The binder, a nanobody, covered a stretch of strands and adjoining loops and helices on a Mycolicibacterium PknH-like extracellular domain-containing protein. This surface combined tryptophan, methionine and leucine side chains with several aspartates and arginines.

Target sequence: MKRHALGVAVLCLALAACGGKTGTPTPATPSVVAESSINDLLLTPAELNKTMGVTGLVGQPPTDAMDDHRNMLPNLNCLGVWQINEAVIYSKDGKDVKSGQDWKVMRQQMLRTPDVDQWNYLAAQSVVYYPTSAAARNFFNLSAERWSKCTNHHVNIRLNDKPLPKWLSGDLERTDTKLAMPITRGTGPETRWCQHVLQLVANLIIDVEACTPKAPVTAAADIATKIQAGIH

Starting nanobody: QVQLVESGGGLVRTGGSLRLSCAASGSTLIIVSTKWYRQAPGLQREWIATIYFDGDTEYASSVEGRFTGSRENEETVYLYLNNLEPEDTAVYYCEVKYFDIFLSYWGQGTQVTVSS

Co-folded model of the target and the binder:
């Protein structure tokens, strides 16, 4: 014993701890999040500005459909690293952009500053609702496998022989509920440093990409954490 | 910089038709897709159609078979609204996505009102 035997008083931890530790800020993760809650989970422009340490992020209200850019690259394992919310990544057949075989509803929003072709900061935030946590878990596990095949990779985007910015993925960071990967856009002084984060929370997928003019980038992880904090 | 103008909205009776247009100018970048959305007061903005640069189209189930999108040229897309119902009343917006899909621009919207 490093100190005196504290006896019963130590586990008064039981008395004070039951009242103080376990009763105060015990986070409760619901086993299933209600579908209606997704309308309120995305960060506001003010919250995004604060999170990214900028001013002037602008975008339109959130939208409810995914995109389908499967024809723009040969390696589909990289499609979900490059872009958020690609329908072919979220659904086995990839035909429905409003809902998939497993996922039901989603919200996404893109914001940037300045709001011009040569932007400096960009945030693409989204949440995707699954009816069950098992379905969301299955999607996360498939994504972890796909992203592992797109590490340190030239994402070979093609659009009818047009000159396109180079995209280069970095190392995959993965936990049981989070994927994070740096990805860079362009070369030289016009480089934008991006981070893509996929976060599993119960029956939700949080899918966020954020770009800045300087490395390193943690903004996507910070945004995803704040979205998760709003889940009750 | 980029200017997007939606037009062609108006007041129409149930069962009527309208042609909306989305005209984009002011960028030398390549348009990847044009998307149409609508928003009624107090509701979320709803995606209704996508016209890809290669001519492929996608529609929300609520409008499929009634609405048709087509590309007039590199800068202009039309959305044909047929068999309109009062539930189609909304402000209609276009979004033009330029390569590399982080470069999207939105119009100010055009009002469609469908009377009984």
């Amino acid at each position: 014993m490093k100190r005196h035997a504290l006896g019963v008083a130590v586990l008064c931890l039981a008395l004070a701890a039951c009242g103080g530790k376990t009763g105060t800020p015990t986070p409760a993760t619901p086993s299933v999040v209600a579908e209606s809650s997704i309308n309120d989970l995305l960060l506001t422009p003010a919250e995004l500005n604060k999170t990214m340490g900028v001013t002037g992020l602008v975008g339109q209200p959130p939208t409810d459909a995914m995109d389908d850019h499967r024809n723009m690259l040969p390696n589909l394992n990289c499609l979900g690293v490059w872009q958020i919310n690609e329908a072919v990544i979220y659904s086995k057949d990839g035909k429905d952009v409003k809902s998939g075989q497993d996922w039901k509803v989603m919200r996404q929003q893109m914001l940037r500053t300045p709001d011009v072709d040569q932007w400096n900061y960009l945030a693409a935030q989204s949440v995707v609702y699954y009816p069950t946590s098992a379905a969301a878990r299955n999607f996360f596990n498939l994504s972890a496998e796909r992203w592992s095949k797109c590490t340190n990779h030239h994402v070979n985007i093609r659009l009818n022989d047009k000159p396109l910015p180079k995209w280069l993925s970095g190392d995959l960071e993965r936990t049981d509920t989070k994927l994070a990967m740096p990805i860079t856009r362009g070369t030289g002084p016009e480089t934008r440093w991006c981070q893509h984060v996929l976060q599993l929370v119960a029956n939700l997928i949080i899918d966020v990409e954020a770009c800045t003019p300087k490395a390193p980038v943690t903004a996507a992880a910070d945004i995803a954490t704040k979205i998760q904090a709003g889940i009750h | 910089q980029v200017q997007l103008v939606e037009s062609g909205g108006g007041l129409v009776r149930t069962g009527g038709s309208l042609r909306l247009s989305c005209a984009a100018s002011g960028s030398t970048l390549i348009i990847v897709s044009t998307k149409w959305y609508r928003q009624a007061p107090g509701l979320q903005r709803e995606w209704i159609a996508t016209i890809y640069f290669d001519g492929d189209t996608e529609y929300a189930s609520s409008v499929e078979g009634r609405f048709t999108g087509s590309r007039e040229n590199e800068e202009t897309v039309y959305l044909y609204l047929n068999n309109l119902e009062p539930e189609d009343t909304a402000v209609y917006y276009c979004e033009v996505k330029y390569f590399d899909i982080f470069l999207s621009y939105w119009g100010q919207g055009t009002q469609v009102t469908v009377s009984s």

All structures and effects described here were computational predictions, untested by experiment. Residues were numbered sequentially along each chain, without an antibody scheme, and belong to the binder unless assigned to the target.

## Variant 1: positions 35 and 53

The swaps p.Lys35Gly (CDR1) and p.Phe53Trp (CDR2) were predicted to render the binder less potent at binding than its parent, the starting design. Glycine forfeited a salt bridge to target Asp67, while Trp53 kept contact with target Leu159 and added Asn160. The pose shifted. The lost charge pair was a plausible cause, and neither swap was kept.

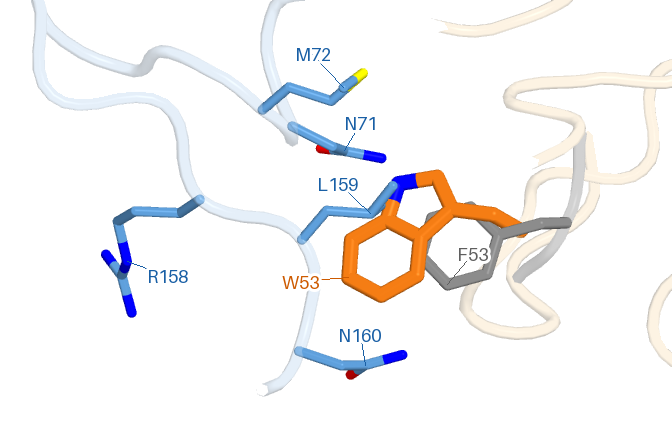
The p.Phe53Trp swap near target Leu159 and Asn160, with the old side chain gray, the new one orange and target residues blue. Dashes in these pictures mark polar contacts in a single prediction; only those that persist from model to model count as bonds in the text.

## Variant 2: positions 29 and 103

When the binder carried p.Leu29His (CDR1) and p.Leu103Tyr (CDR3), its predicted affinity fell sharply. His29 stayed against target Asp117 and added a hydrogen bond. Leu103 had rested on target Asp117 and Trp119, whereas tyrosine lay against target Gly59, Gln60, Arg112 and Asp115. Accommodating the ring may have caused the accompanying shift in pose. The parent was retained.

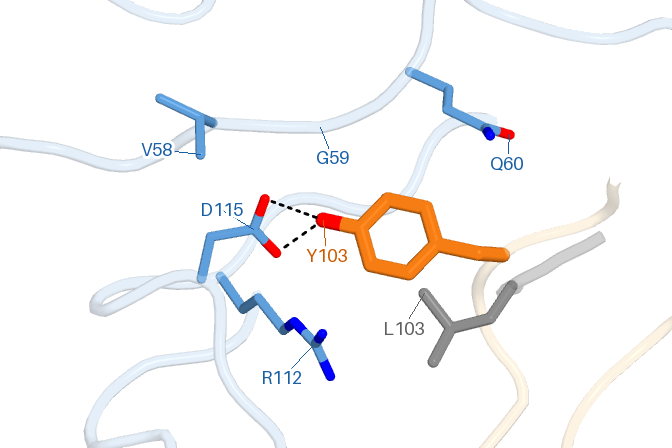
The p.Leu103Tyr swap near target Gln60, Arg112 and Asp115, with the parent superposed on the new pose.

## Variant 3: positions 102 and 105

The change was p.Phe102His with p.Tyr105Ala, both in CDR3; the modelled hold was looser. Phe102 had nestled among target Met110, Leu122, Trp167 and Glu209, but the more polar histidine moved to target Asp67 and Gln108 as the binder shifted. Alanine lost the hydrogen bonds from Tyr105 to target Asp117. Either loss could have mattered, and both swaps were dropped.

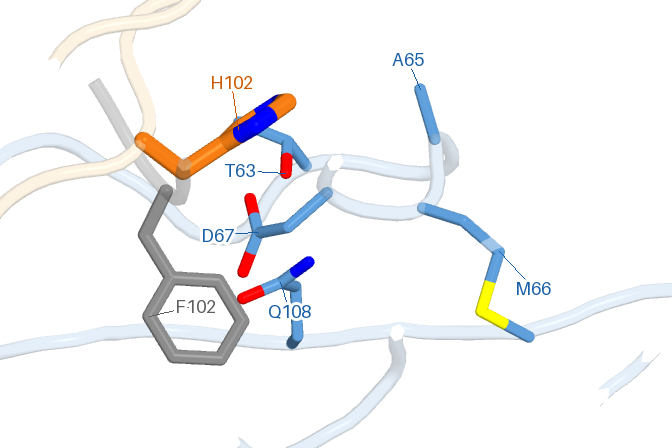
The p.Phe102His swap near target Asp67 and Gln108, with the parent superposed on the new pose.

## Variant 4: positions 32 and 53

Together, p.Val32Met (CDR1) and p.Phe53Gln were predicted to leave binding about as potent as before. Met32 kept contact with target Met72 and reached Leu159, which position 53 no longer touched. One nonpolar contact may have replaced another. The parent stood.

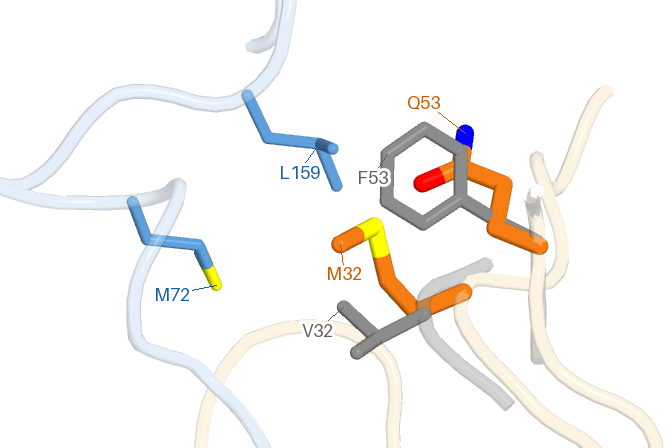
The p.Val32Met and p.Phe53Gln swaps with target Met72 and Leu159, the parent superposed on the new pose.

## Variant 5: positions 58 and 100

With p.Glu58Tyr (CDR2) and p.Asp100Leu (CDR3), computed affinity dropped steeply. Tyr58 removed a negative charge near target Asp68 and leaned on target Lys95, but Leu100 gave up the salt bridge to target Arg185. That loss probably outweighed any relief from repulsion, and the pair was discarded.

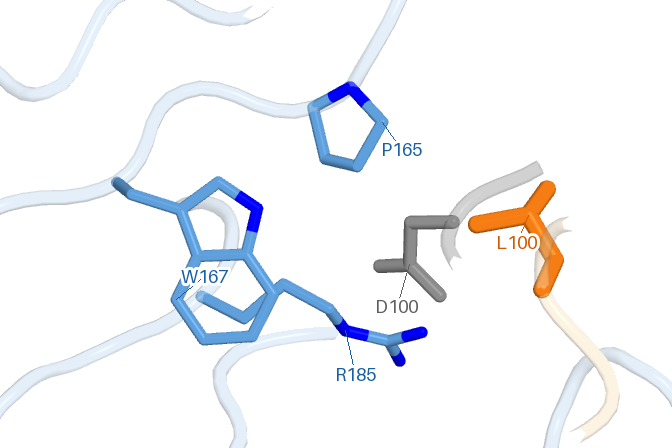
The p.Asp100Leu swap with target Pro165, Trp167 and Arg185.

## Variant 6: positions 101 and 104

The swaps were p.Ile101Glu and p.Ser104Leu, both in CDR3; the predicted grip was far looser. In the parent, Ile101 lay against target Trp82 and Gln83, and Ser104 made a backbone hydrogen bond to target Arg112. The variant could not be placed reliably, so a penalty for burying glutamate remained conjecture. Neither swap was retained.

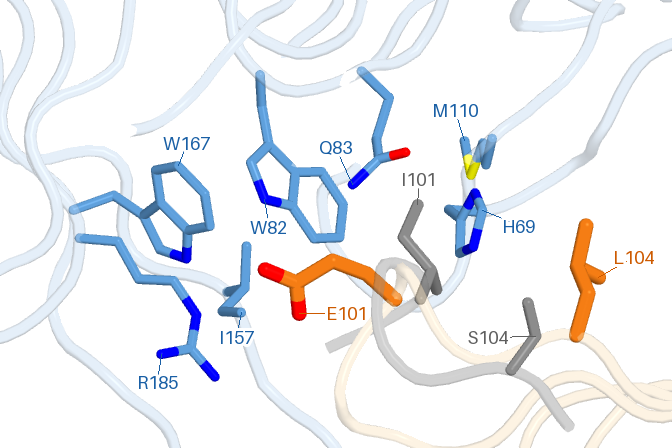
The p.Ile101Glu and p.Ser104Leu swaps with target Trp82, Gln83, Met110 and Trp167.

## Variant 7: positions 27 and 53

The pair p.Ser27Thr (CDR1) and p.Phe53Tyr was predicted to make binding more potent. Position 27 lost its hydrogen bond to target Asp117, and the ring at 53 moved from target Leu159 to Asp68, Arg70 and Asn71, a polar patch that may have suited its hydroxyl. In the shifted pose, Ile31 gained a backbone hydrogen bond to target Asn71. Neither swap could be credited alone, and both entered the new parent.

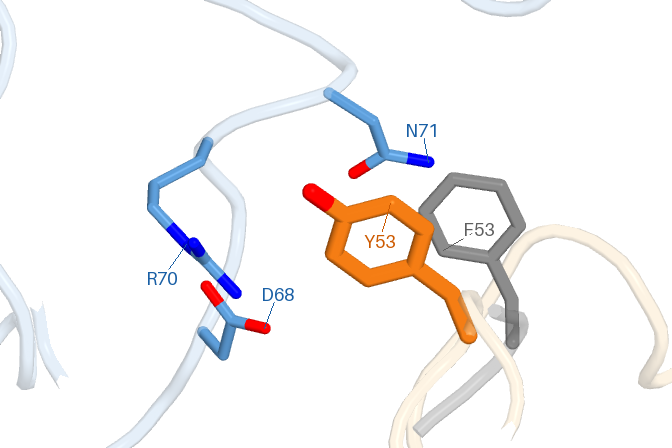
The p.Phe53Tyr swap near target Asp68, Arg70 and Asn71, with the previous parent superposed on the new pose.

## Variant 8: positions 29 and 32

When the binder carried p.Leu29Lys and p.Val32His, its predicted affinity rose. Val32 had only grazed target Met72, whereas histidine settled against both target His69 and Met72, perhaps filling the space better. Leu29 had lacked a steady partner; lysine brushed target Asp117, possibly adding some electrostatic attraction. This variant became the parent.

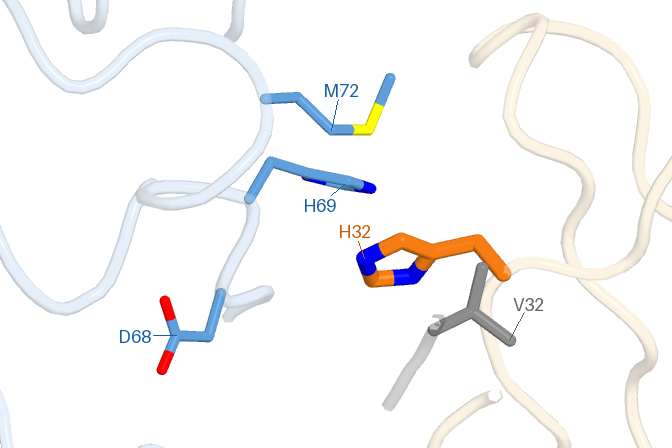
The p.Val32His swap with target Asp68, His69 and Met72.

## Variant 9: positions 103 and 105

The change was p.Leu103Arg with p.Tyr105Thr; the computed hold was much looser. Both original residues had engaged target Asp117, leucine through packing and tyrosine through hydrogen bonds. Threonine was probably too short to preserve those bonds, but no dependable pose emerged to confirm this. The parent was kept.

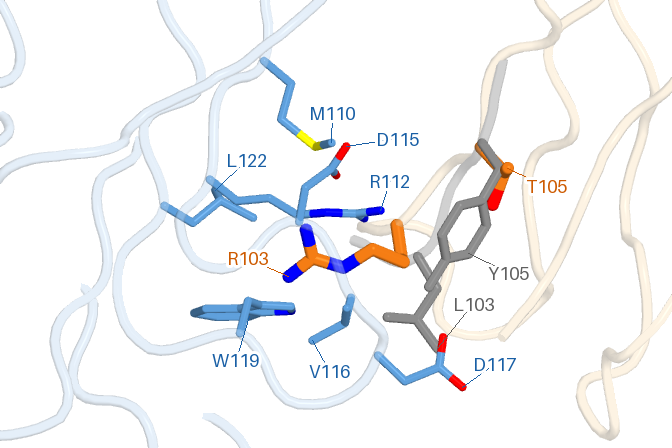
The p.Leu103Arg and p.Tyr105Thr swaps superposed on the parent's pose, near target Arg112, Asp117 and Trp119.

## Variant 10: positions 32 and 104

Combining p.His32Ile with p.Ser104Thr was predicted to render binding far less potent. His32 had contacted target His69 and Met72, and the Ser104 backbone had bonded to target Arg112. The variant's placement was too uncertain to explain the result. Because the similar valine had been tolerated at 32, branching at 104 was a reasonable suspect. Both swaps were dropped.

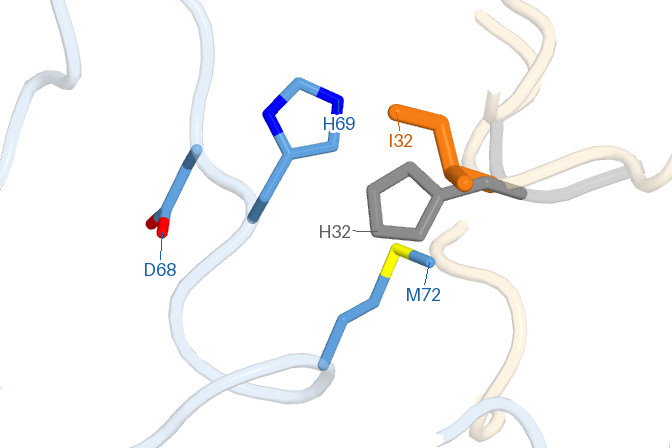
The p.His32Ile swap with target Asp68, His69 and Met72.

## Variant 11: positions 27 and 103

With p.Thr27Asp and p.Leu103Phe, modelled affinity fell markedly. Position 27 lost its marginal contact with target Asp117, which aspartate might repel. The side chain at 103 left that same residue for target Met110, Leu111 and Arg112, while Phe102 lost its backbone hydrogen bond to target Arg112. As in variant 2, a ring at 103 may have displaced CDR3. The parent remained.

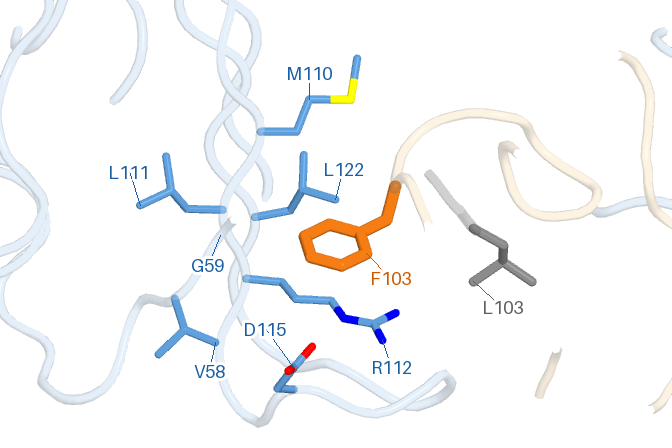
The p.Leu103Phe swap near target Met110, Leu111 and Arg112, with the parent superposed on the new pose.

## Variant 12: positions 53 and 101

The swaps were p.Tyr53Ser and p.Ile101Asp; the predicted hold was looser. Serine lost a faint contact with target Asn71. Asp101 kept target Trp82 and Trp167 and formed a salt bridge with target Arg185, but lost isoleucine's contacts with target His69 and Gln83. The bridge may not have repaid the cost of stripping water from a carboxylate. Neither swap was adopted.

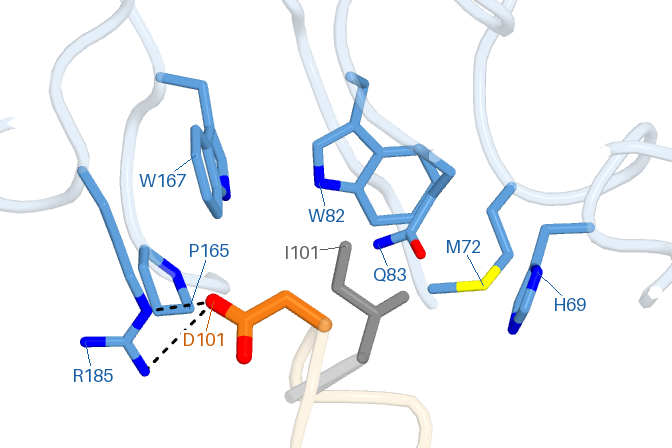
The p.Ile101Asp swap with target Trp82, Trp167 and Arg185.

## Variant 13: positions 30 and 97

The pair p.Ile30Phe (CDR1) and p.Lys97Tyr (CDR3) was computed to make binding less potent. Phe30 touched target Leu159, as isoleucine had. Tyr97 exchanged a salt bridge with target Asp67 for packing against target His69, suggesting, like variant 1, that lysines near this aspartate mattered. The parent was unchanged.

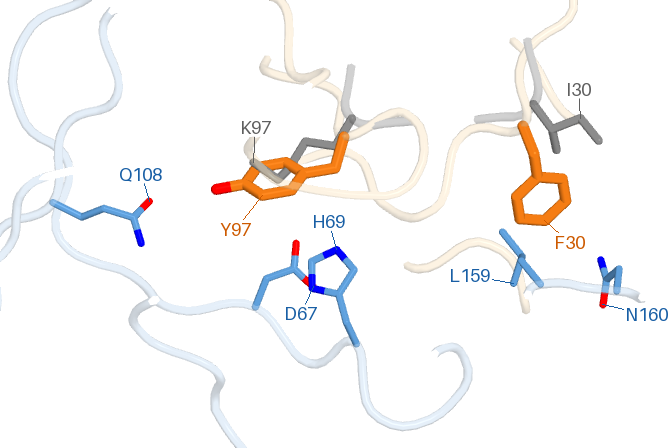
The p.Ile30Phe and p.Lys97Tyr swaps with target Asp67, His69 and Leu159.

## Variant 14: positions 102 and 104

When the binder carried p.Phe102Leu and p.Ser104Asn, its predicted affinity held roughly steady. Leucine retained target Trp119, Leu122 and Trp167 but no longer reached target Glu209 or Cys211. Both backbone hydrogen bonds to target Arg112 survived, and asparagine added a side-chain bond to it, perhaps offsetting the reduced packing. The swaps were not carried forward.

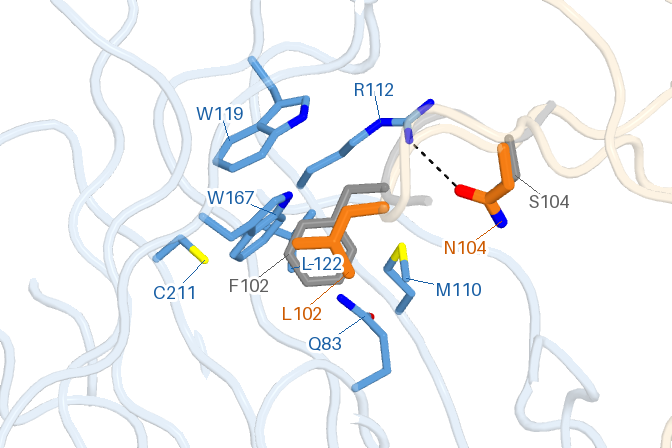
The p.Phe102Leu and p.Ser104Asn swaps with target Arg112, Trp119, Leu122 and Trp167.

## Final design and target preferences

Variant 8 was the best design overall. It carried p.Ser27Thr, p.Leu29Lys, p.Val32His and p.Phe53Tyr, had a confidently modelled interface, and was predicted to bind far better than the starting nanobody.

Final sequence: QVQLVESGGGLVRTGGSLRLSCAASGTTKIIHSTKWYRQAPGLQREWIATIYYDGDTEYASSVEGRFTGSRENEETVYLYLNNLEPEDTAVYYCEVKYFDIFLSYWGQGTQVTVSS

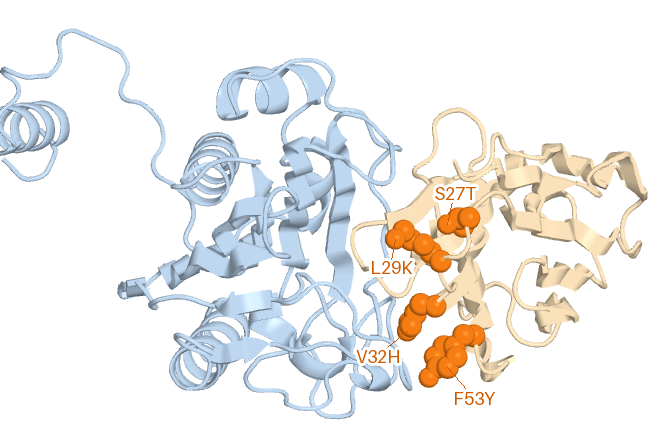
The final complex, with the target pale blue, the binder pale orange and side chains differing from the start as orange spheres.

Because swaps came in pairs, preferences at single positions remained inferences. The predictions favored an interface carried by CDR3, with nonpolar side chains at 101 and 102 against the target's tryptophans, leucine at 103, tyrosine at 105 bonding to target Asp117, and backbone bonds from 102 and 104 to target Arg112. They also favored complementary charges: Lys35 and Lys97 at target Asp67, and Asp100 at target Arg185. Phe99 and framework residues Tyr37, Arg45, Trp47 and Trp106 supplied further contacts but were never varied.

The predicted gains came from CDR1 and CDR2, in pairs that placed polar rings at 32 and 53. The predictions argued against removing the salt bridges, placing acids at 101, histidine at 102, or aromatics or arginine at 103, and shortening 105. At 104, serine and asparagine were tolerated, whereas leucine and threonine accompanied large predicted losses.